The target is a bacterial lumazine-binding protein.

Target sequence: MSKTPIEDYEAIVEVISKYVDGLIAGKKEIMQPVFHKDATMYGYNSNGFLGGSIQNLWDFVDEAGAAPNMKSRIDVLDVEGTIASARISLENDAYGESYTDYHQLLKVDGEWKVIGKLFHLHG

Starting minibinder sequence: SETEKVIKKIKEVRKKLQVEKDIKEIKRLLQELIELLRELKALLEVSPNIKSIQFYNNLVRFAEKTLEANRKAFVKEFGNDEYQKILSEIEAL

Backbone model:
Amino acid sequence: MSKTPIEDYEAIVEVISKYVDGLIAGKKEIMQPVFHKDATMYGYNSNGFLGGSIQNLWDFVDEAGAAPNMKSRIDVLDVEGTIASARISLENDAYGESYTDYHQLLKVDGEWKVIGKLFHLHG
Amino acid sequence: SETEKVIKKIKEVRKKLQVEKDIKEIKRLLQELIELLRELKALLEVSPNIKSIQFYNNLVRFAEKTLEANRKAFVKEFGNDEYQKILSEIEAL
Repeated sequence: MSKTPIEDYEAIVEVISKYVDGLIAGKKEIMQPVFHKDATMYGYNSNGFLGGSIQNLWDFVDEAGAAPNMKSRIDVLDVEGTIASARISLENDAYGESYTDYHQLLKVDGEWKVIGKLFHLHG
Repeated sequence: SETEKVIKKIKEVRKKLQVEKDIKEIKRLLQELIELLRELKALLEVSPNIKSIQFYNNLVRFAEKTLEANRKAFVKEFGNDEYQKILSEIEAL
């Protein structure tokens, strides 16, 4: 049974839009459903290396709060069967920082979930 | 704790700064934030913890970015000497 890439691209944009919305609102519960429970994140923030459980993202959102002026861009780079890769550009987060994220997604029980996040802080 | 009380005040000032458009109020709020960050730094020198130190560092960068984003309006209203004075105070944190 074939499925068009358009539907998968649109679904992935919607999934990642909840991540962006959660950051803007400063409410982790908006984004949590689109992450796999065992998701990980790795990168360097202004305090250095940060890596491990996606719990670090929940902790960040709880501590930092809302980012009402954040701008974002979502680029779905590739979709292949049950896997996908996306790049997200974020400007003016809760601390005024800008990031580029790479998200790896997996289709789990018919739903796209983020399973891994890499992030790069722009200086 | 005193550290938690200061952090709560800092979060309130950050929230106001994120949406404030009046350059006179932005200056007042930045000066308030700088004083709170000095207080937080002193508390963390006595009783350090990694999470609060990281919060401190994030808010110092937030203050710097806020001042830079408002540089043109700030210099127009207060002059370059006042802008450099506030910038120096942030850099001393």

All structures and outcomes here are computed predictions, not measurements.

The first step swaps R to L at position 14, in the binder's first helix, where the arginine hydrogen-bonds to the backbone of target A64, A66 and A94. Edited this way, the binder is predicted to bind far less strongly, and the starting design remains the current lead. The variant finds no reliable pose, probably because a leucine side chain has no hydrogen bonds to offer.

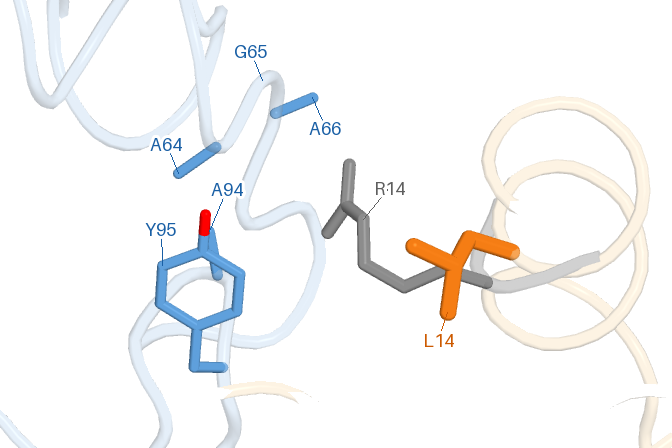
R to L at position 14, laid onto the earlier pose, with the old side chain gray, the new one orange, and target A64, G65, A66, A94 and Y95 blue. These views use one predicted model apiece and draw its polar contacts as dashes; the text goes by what most predictions agree on, which may be fewer bonds.

One helical turn along comes Q to K at position 18. The glutamine hydrogen-bonds to the backbone of target A66 and A94, rests on P68 and makes a backbone hydrogen bond with N69. The swap weakens predicted affinity and is dropped. Lysine keeps these partners and adds a bond to the target's A64 backbone, while binder R14 trades its bond to A94 for contacts elsewhere. A second positive charge may unsettle the arginine.

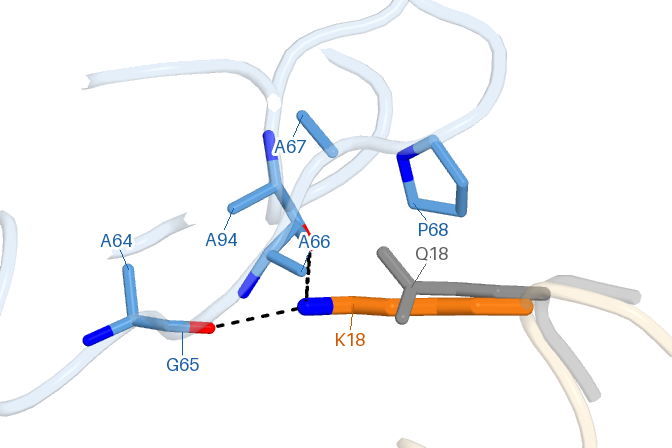
Q to K at position 18, with target A64 through P68 and A94.

In the binder's third helix, R to H at position 61 replaces a side chain that lies against target S46 and forms a salt bridge with E97. In the modelled complex, this decreases binding, so R61 stays. Histidine still touches S46, but both position 61 and binder K65 lose their bridges to E97. The shorter, mostly neutral side chain seems a poor partner for that carboxylate.

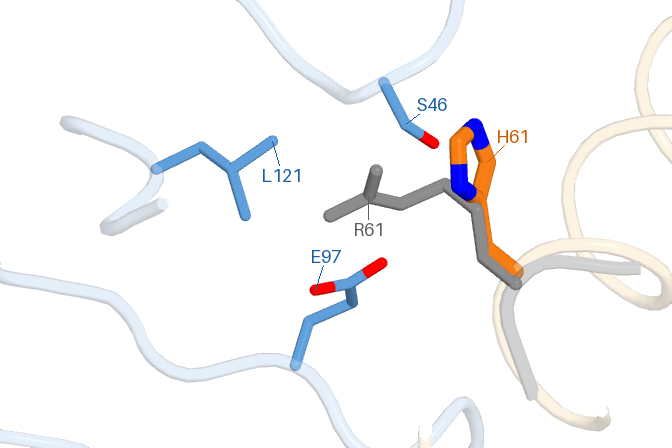
R to H at position 61, with target S46, E97 and L121.

The next swap is Q to W at position 18, where glutamine contacts target A66, P68, N69 and A94. Predicted binding afterward is much weaker, and the current lead stands. No dependable pose emerges. The bulky indole may not fit against the loops that glutamine links.

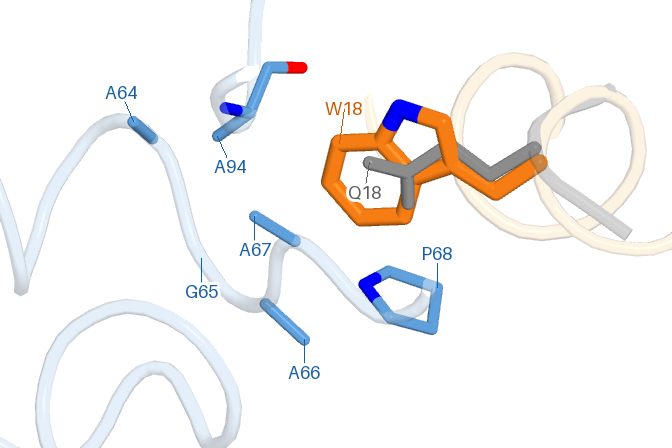
Q to W at position 18, laid onto the earlier pose, with target A64 through P68 and A94.

K to Y at position 65, in the third helix, replaces a lysine that lies along target G96 and E97 and pairs with the latter's charge. Computed binding is severely impaired, and the lysine stays. The variant cannot be placed with confidence, plausibly because a rigid, neutral ring cannot supply the salt bridge.

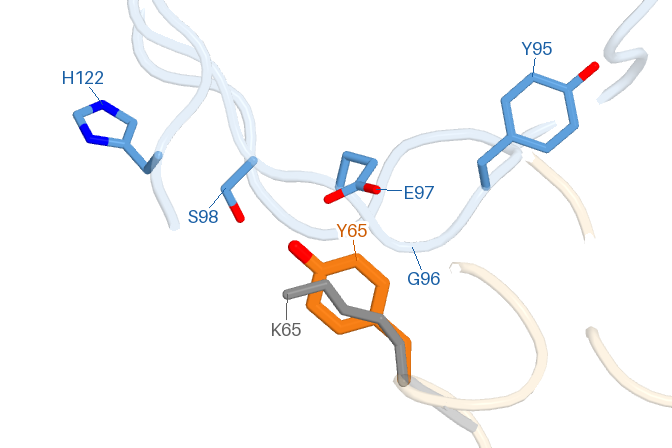
K to Y at position 65, laid onto the earlier pose, with target Y95, G96, E97, S98 and H122.

N to F at position 58, also in the third helix, replaces an asparagine that hydrogen-bonds to target S46 and N47 and touches Y95. With this swap, the variant is predicted to outperform the current lead, and it takes over that role. Phenylalanine gives up the hydrogen bonds and sits against target N45, N47 and Y95. A broad ring spanning both loops apparently contributes more than the polar bonds did, perhaps because those must compete with water.

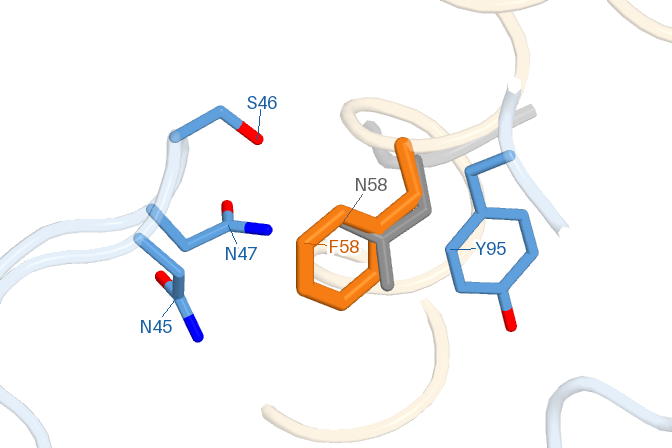
N to F at position 58, with target N45, S46, N47 and Y95.

The following step makes F to R at position 58, replacing the ring that now touches target N45, N47 and Y95. So edited, the binder is expected to bind much less strongly, and F58 is retained. Arginine keeps Y95 but leaves the asparagines for target F60 and a salt bridge with E63, while binder K11 loses its own bridge to E63. The likely net effect is lost loop packing with one charge pair merely exchanged for another.

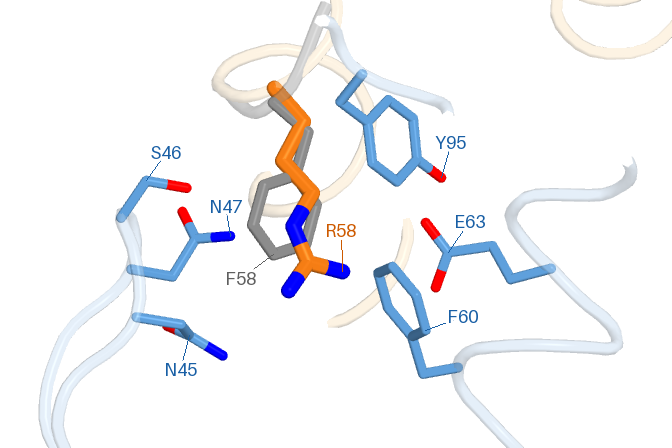
F to R at position 58, with target N45, S46, N47, F60, E63 and Y95.

K to A at position 15 shortens a first-helix residue that has no steady contact with the target. The swap improves predicted affinity and joins F58 in the current lead. Alanine makes no steady contact either, but its neighbors adjust. Binder V19 now meets target P68, and binder Q18 bonds to the backbone of target D93 in place of A66. Farther away, binder K65 leaves target G96. The benefit appears indirect, perhaps through alanine's preference for helices or the removal of a charge beside binder R14, though the contacts do not settle the cause.

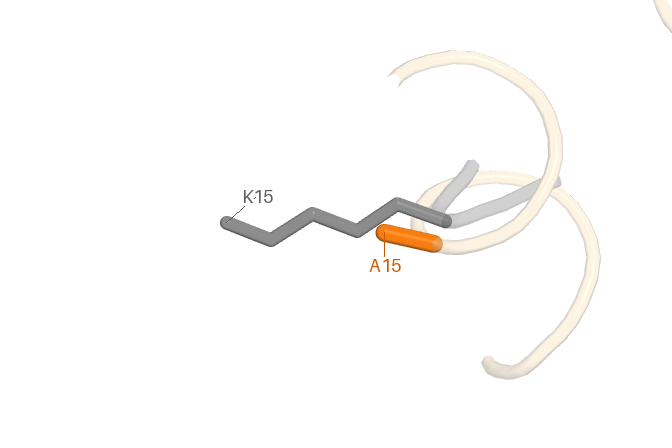
K to A at position 15, with no target residue close enough to be drawn.

Next is R to Q at position 14. In the current lead, the arginine bonds to the backbone of target A64, A66 and A94 and also leans on A94 and Y95. According to the prediction, the swap sharply decreases binding, and it is discarded. The binder takes a different pose, with Q14 hydrogen-bonding to target T4 and touching T4, P5 and I6. A shorter, neutral amide seems unable to hold the original site.

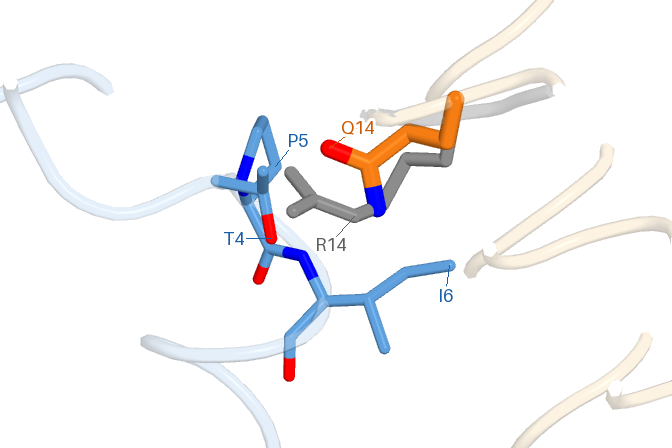
R to Q at position 14, with the old binder laid onto the new pose beside target T4, P5 and I6.

N to T at position 57 alters a third-helix residue that hydrogen-bonds to target N47. Modelled binding after the swap is weaker, so N57 stays. Threonine also bonds to N47 and presses against it, and binder K65 regains contact with target G96. These contacts do not explain the loss, although threonine's branching near the backbone is generally unfavorable in a helix.

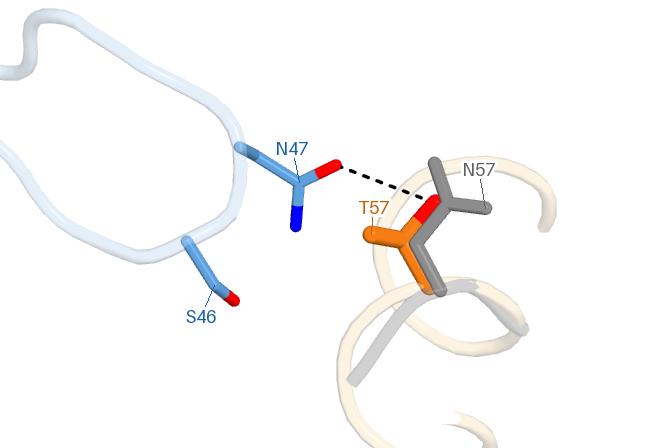
N to T at position 57, with target S46 and N47.

R to L at position 14 is now tried on the lead carrying A15 and F58, removing the arginine's contacts with target A64, A66, A94 and Y95. Predicted binding is again badly impaired, and the lead is unchanged. No convincing pose is found, which suggests that the gains elsewhere cannot replace the arginine's hydrogen bonds.

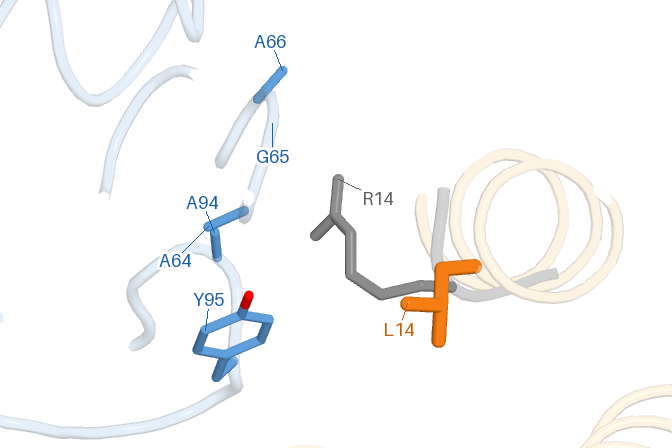
R to L at position 14, laid onto the earlier pose, with target A64, G65, A66, A94 and Y95.

F to I at position 58 puts a branched aliphatic group where the ring meets target N45, N47 and Y95. Against this variant, the current lead is predicted to be by far the better binder, and it is kept. Isoleucine touches only Y95, while binder R61 and K65 settle against target E97. Hydrophobicity alone seems insufficient without the reach to the asparagine loop.

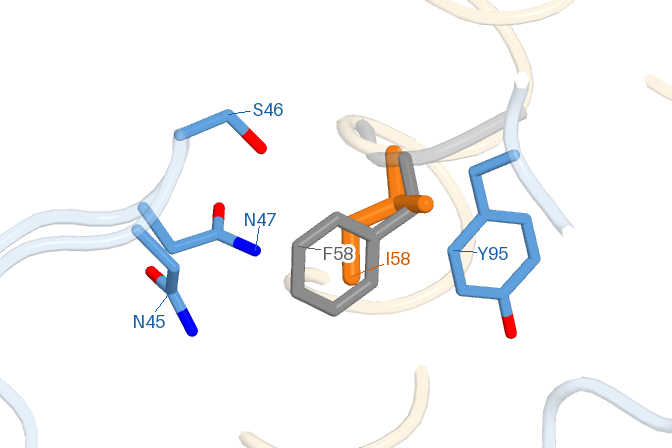
F to I at position 58, with target N45, S46, N47 and Y95.

F to A at position 58 takes the same ring away from target N45, N47 and Y95, leaving a methyl group. The edited binder is predicted to bind far less strongly and is set aside. It has no reliable pose, presumably because alanine leaves the space between the loops unfilled.

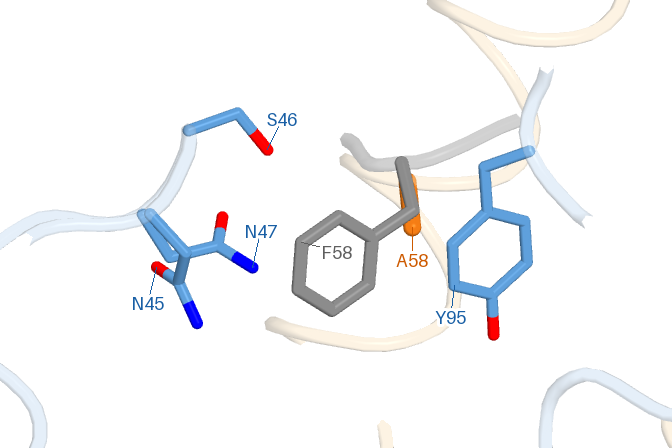
F to A at position 58, with target N45, S46, N47 and Y95.

K to R at position 65 exchanges one positive side chain for another at a salt bridge with target E97. The swap lowers computed affinity, and K65 remains. Arginine preserves the bridge and lies against target G96 and E97, but binder F58 loses contact with target N47. The larger group may shift the helix at the ring's expense.

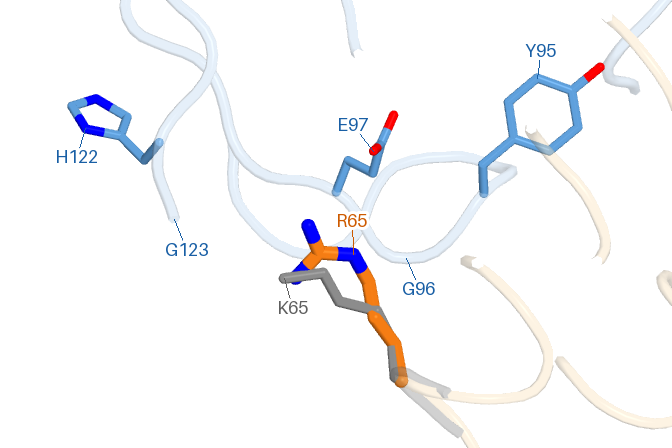
K to R at position 65, with target Y95, G96, E97, H122 and G123.

F to R at position 55 replaces a third-helix ring that rests on target E63. In the prediction, this decreases binding, so F55 is kept. Arginine maintains the contact and adds a salt bridge, but binder K11 no longer packs against E63 and binder R14 loses its bond to target A66. Binder Q18 also switches from target D93 back to A66, and binder K65 touches target G96. The new charge pair may not repay the disturbance to the first helix.

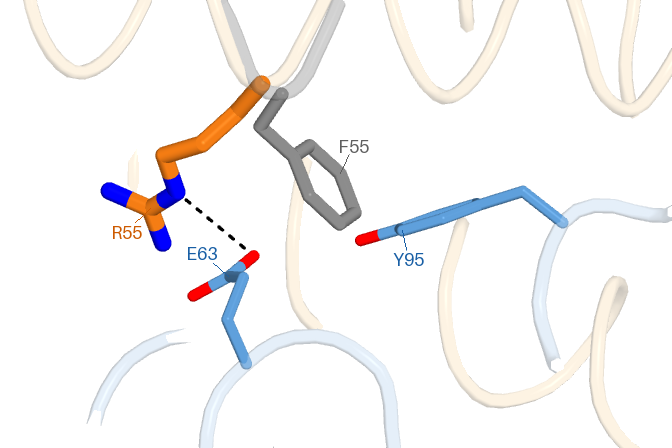
F to R at position 55, with target E63 and Y95.

R to Y at position 14 places a phenol where arginine bonds to the backbone of target A64, A66 and A94 and touches Y95. Expected binding afterward is far weaker, and the arginine stays. The variant has no dependable placement. A lone hydroxyl probably cannot reproduce the spread of hydrogen bonds from a guanidinium group.

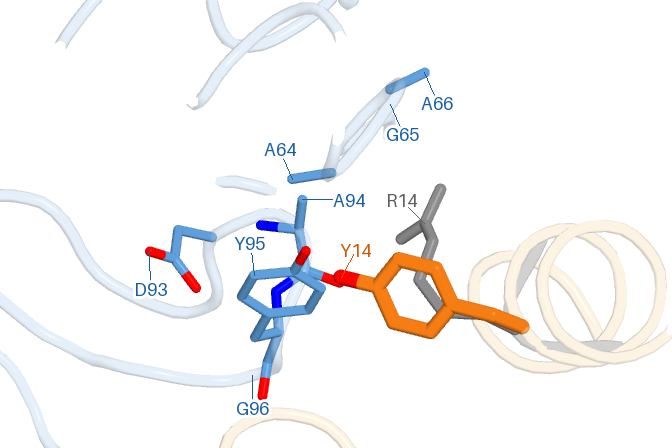
R to Y at position 14, laid onto the earlier pose, with target A64 through A66 and D93 through G96.

N to Q at position 57 lengthens the side chain that hydrogen-bonds to target N47. Modelled binding is impaired, and the swap is not carried forward. Glutamine touches N47 without the bond, and binder Q54 stops packing there, although binder R61 gains packing on target E97. The extra methylene probably carries the amide out of bonding position.

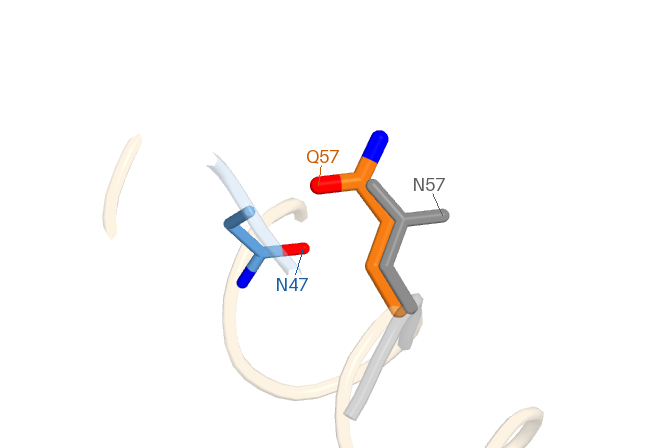
N to Q at position 57, with target N47.

F to L at position 58 offers another aliphatic side chain in place of the ring on target N45, N47 and Y95. The current lead is predicted to remain much the better binder. Like isoleucine, leucine reaches only Y95, and added packing of binder K65 on target G96 and E97 does not compensate. The ring's length and flat face both seem likely to matter.

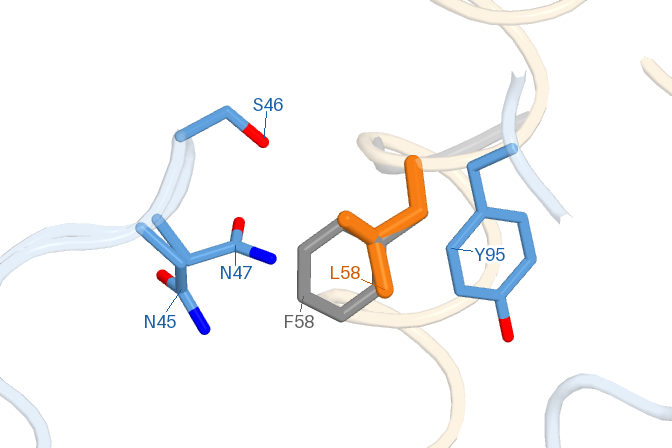
F to L at position 58, with target N45, S46, N47 and Y95.

R to E at position 14 reverses the charge of the residue contacting target A64, A66, A94 and Y95. With this edit, the binder is expected to bind far less strongly, and the current lead holds. No trustworthy pose results. A carboxylate cannot donate hydrogen bonds to backbone carbonyls and would probably be repelled by them.

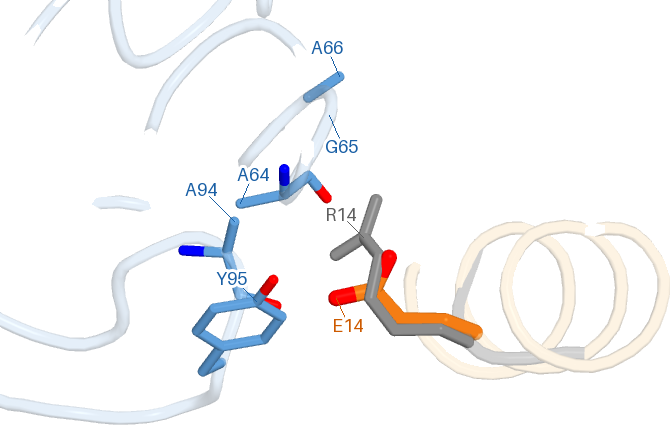
R to E at position 14, laid onto the earlier pose, with target A64, G65, A66, A94 and Y95.

The best design carries N to F at position 58 and K to A at position 15. It is predicted to bind far better than the starting design, with a confidently modelled interface.

Final sequence: SETEKVIKKIKEVRAKLQVEKDIKEIKRLLQELIELLRELKALLEVSPNIKSIQFYNFLVRFAEKTLEANRKAFVKEFGNDEYQKILSEIEAL

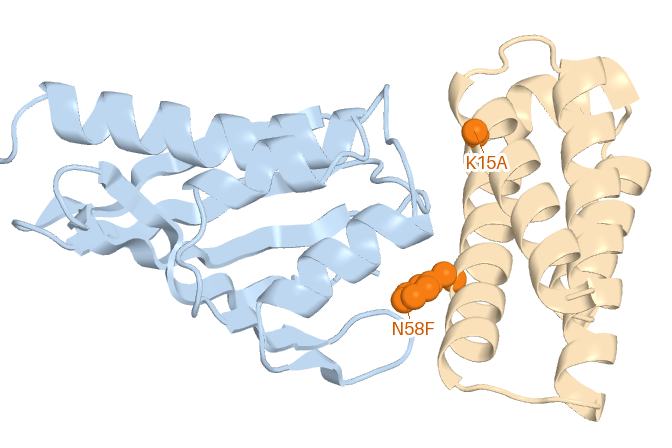
The whole final complex, with the target pale blue, the binder pale orange and the side chains that differ from the start as orange spheres.

The predictions favor a binder that lays two helices across a site made largely of loops, with particular demands at positions 14 and 58. At binder position 14 they favor arginine, which ties together the target backbone at A64, A66 and A94. Leucine, glutamine, tyrosine and glutamate all lose that pose. At position 58 they favor phenylalanine, whose ring spans target N45, N47 and Y95. Asparagine does less well, and aliphatic side chains or arginine fall far below the ring.

Around these anchors, predicted binding is best with binder R61 and K65 facing target E97, the short amide of N57 bonding to target N47, and F55 resting on target E63. In the first helix, the preferences are glutamine over lysine or tryptophan at 18, against the target's loop backbone, and alanine over lysine at 15, outside direct contact. Binder K11, V19, Q54, L59 and F62 also touch the target, but their preferences are untested.

The predictions argue against bulky rings at binder positions 18 and 65, and against new positive charges at 18, 55 or 58, where they appear to disturb K11 or R14. They favor preserving the backbone hydrogen bonds and the aromatic span between the loops over adding a salt bridge that disrupts either.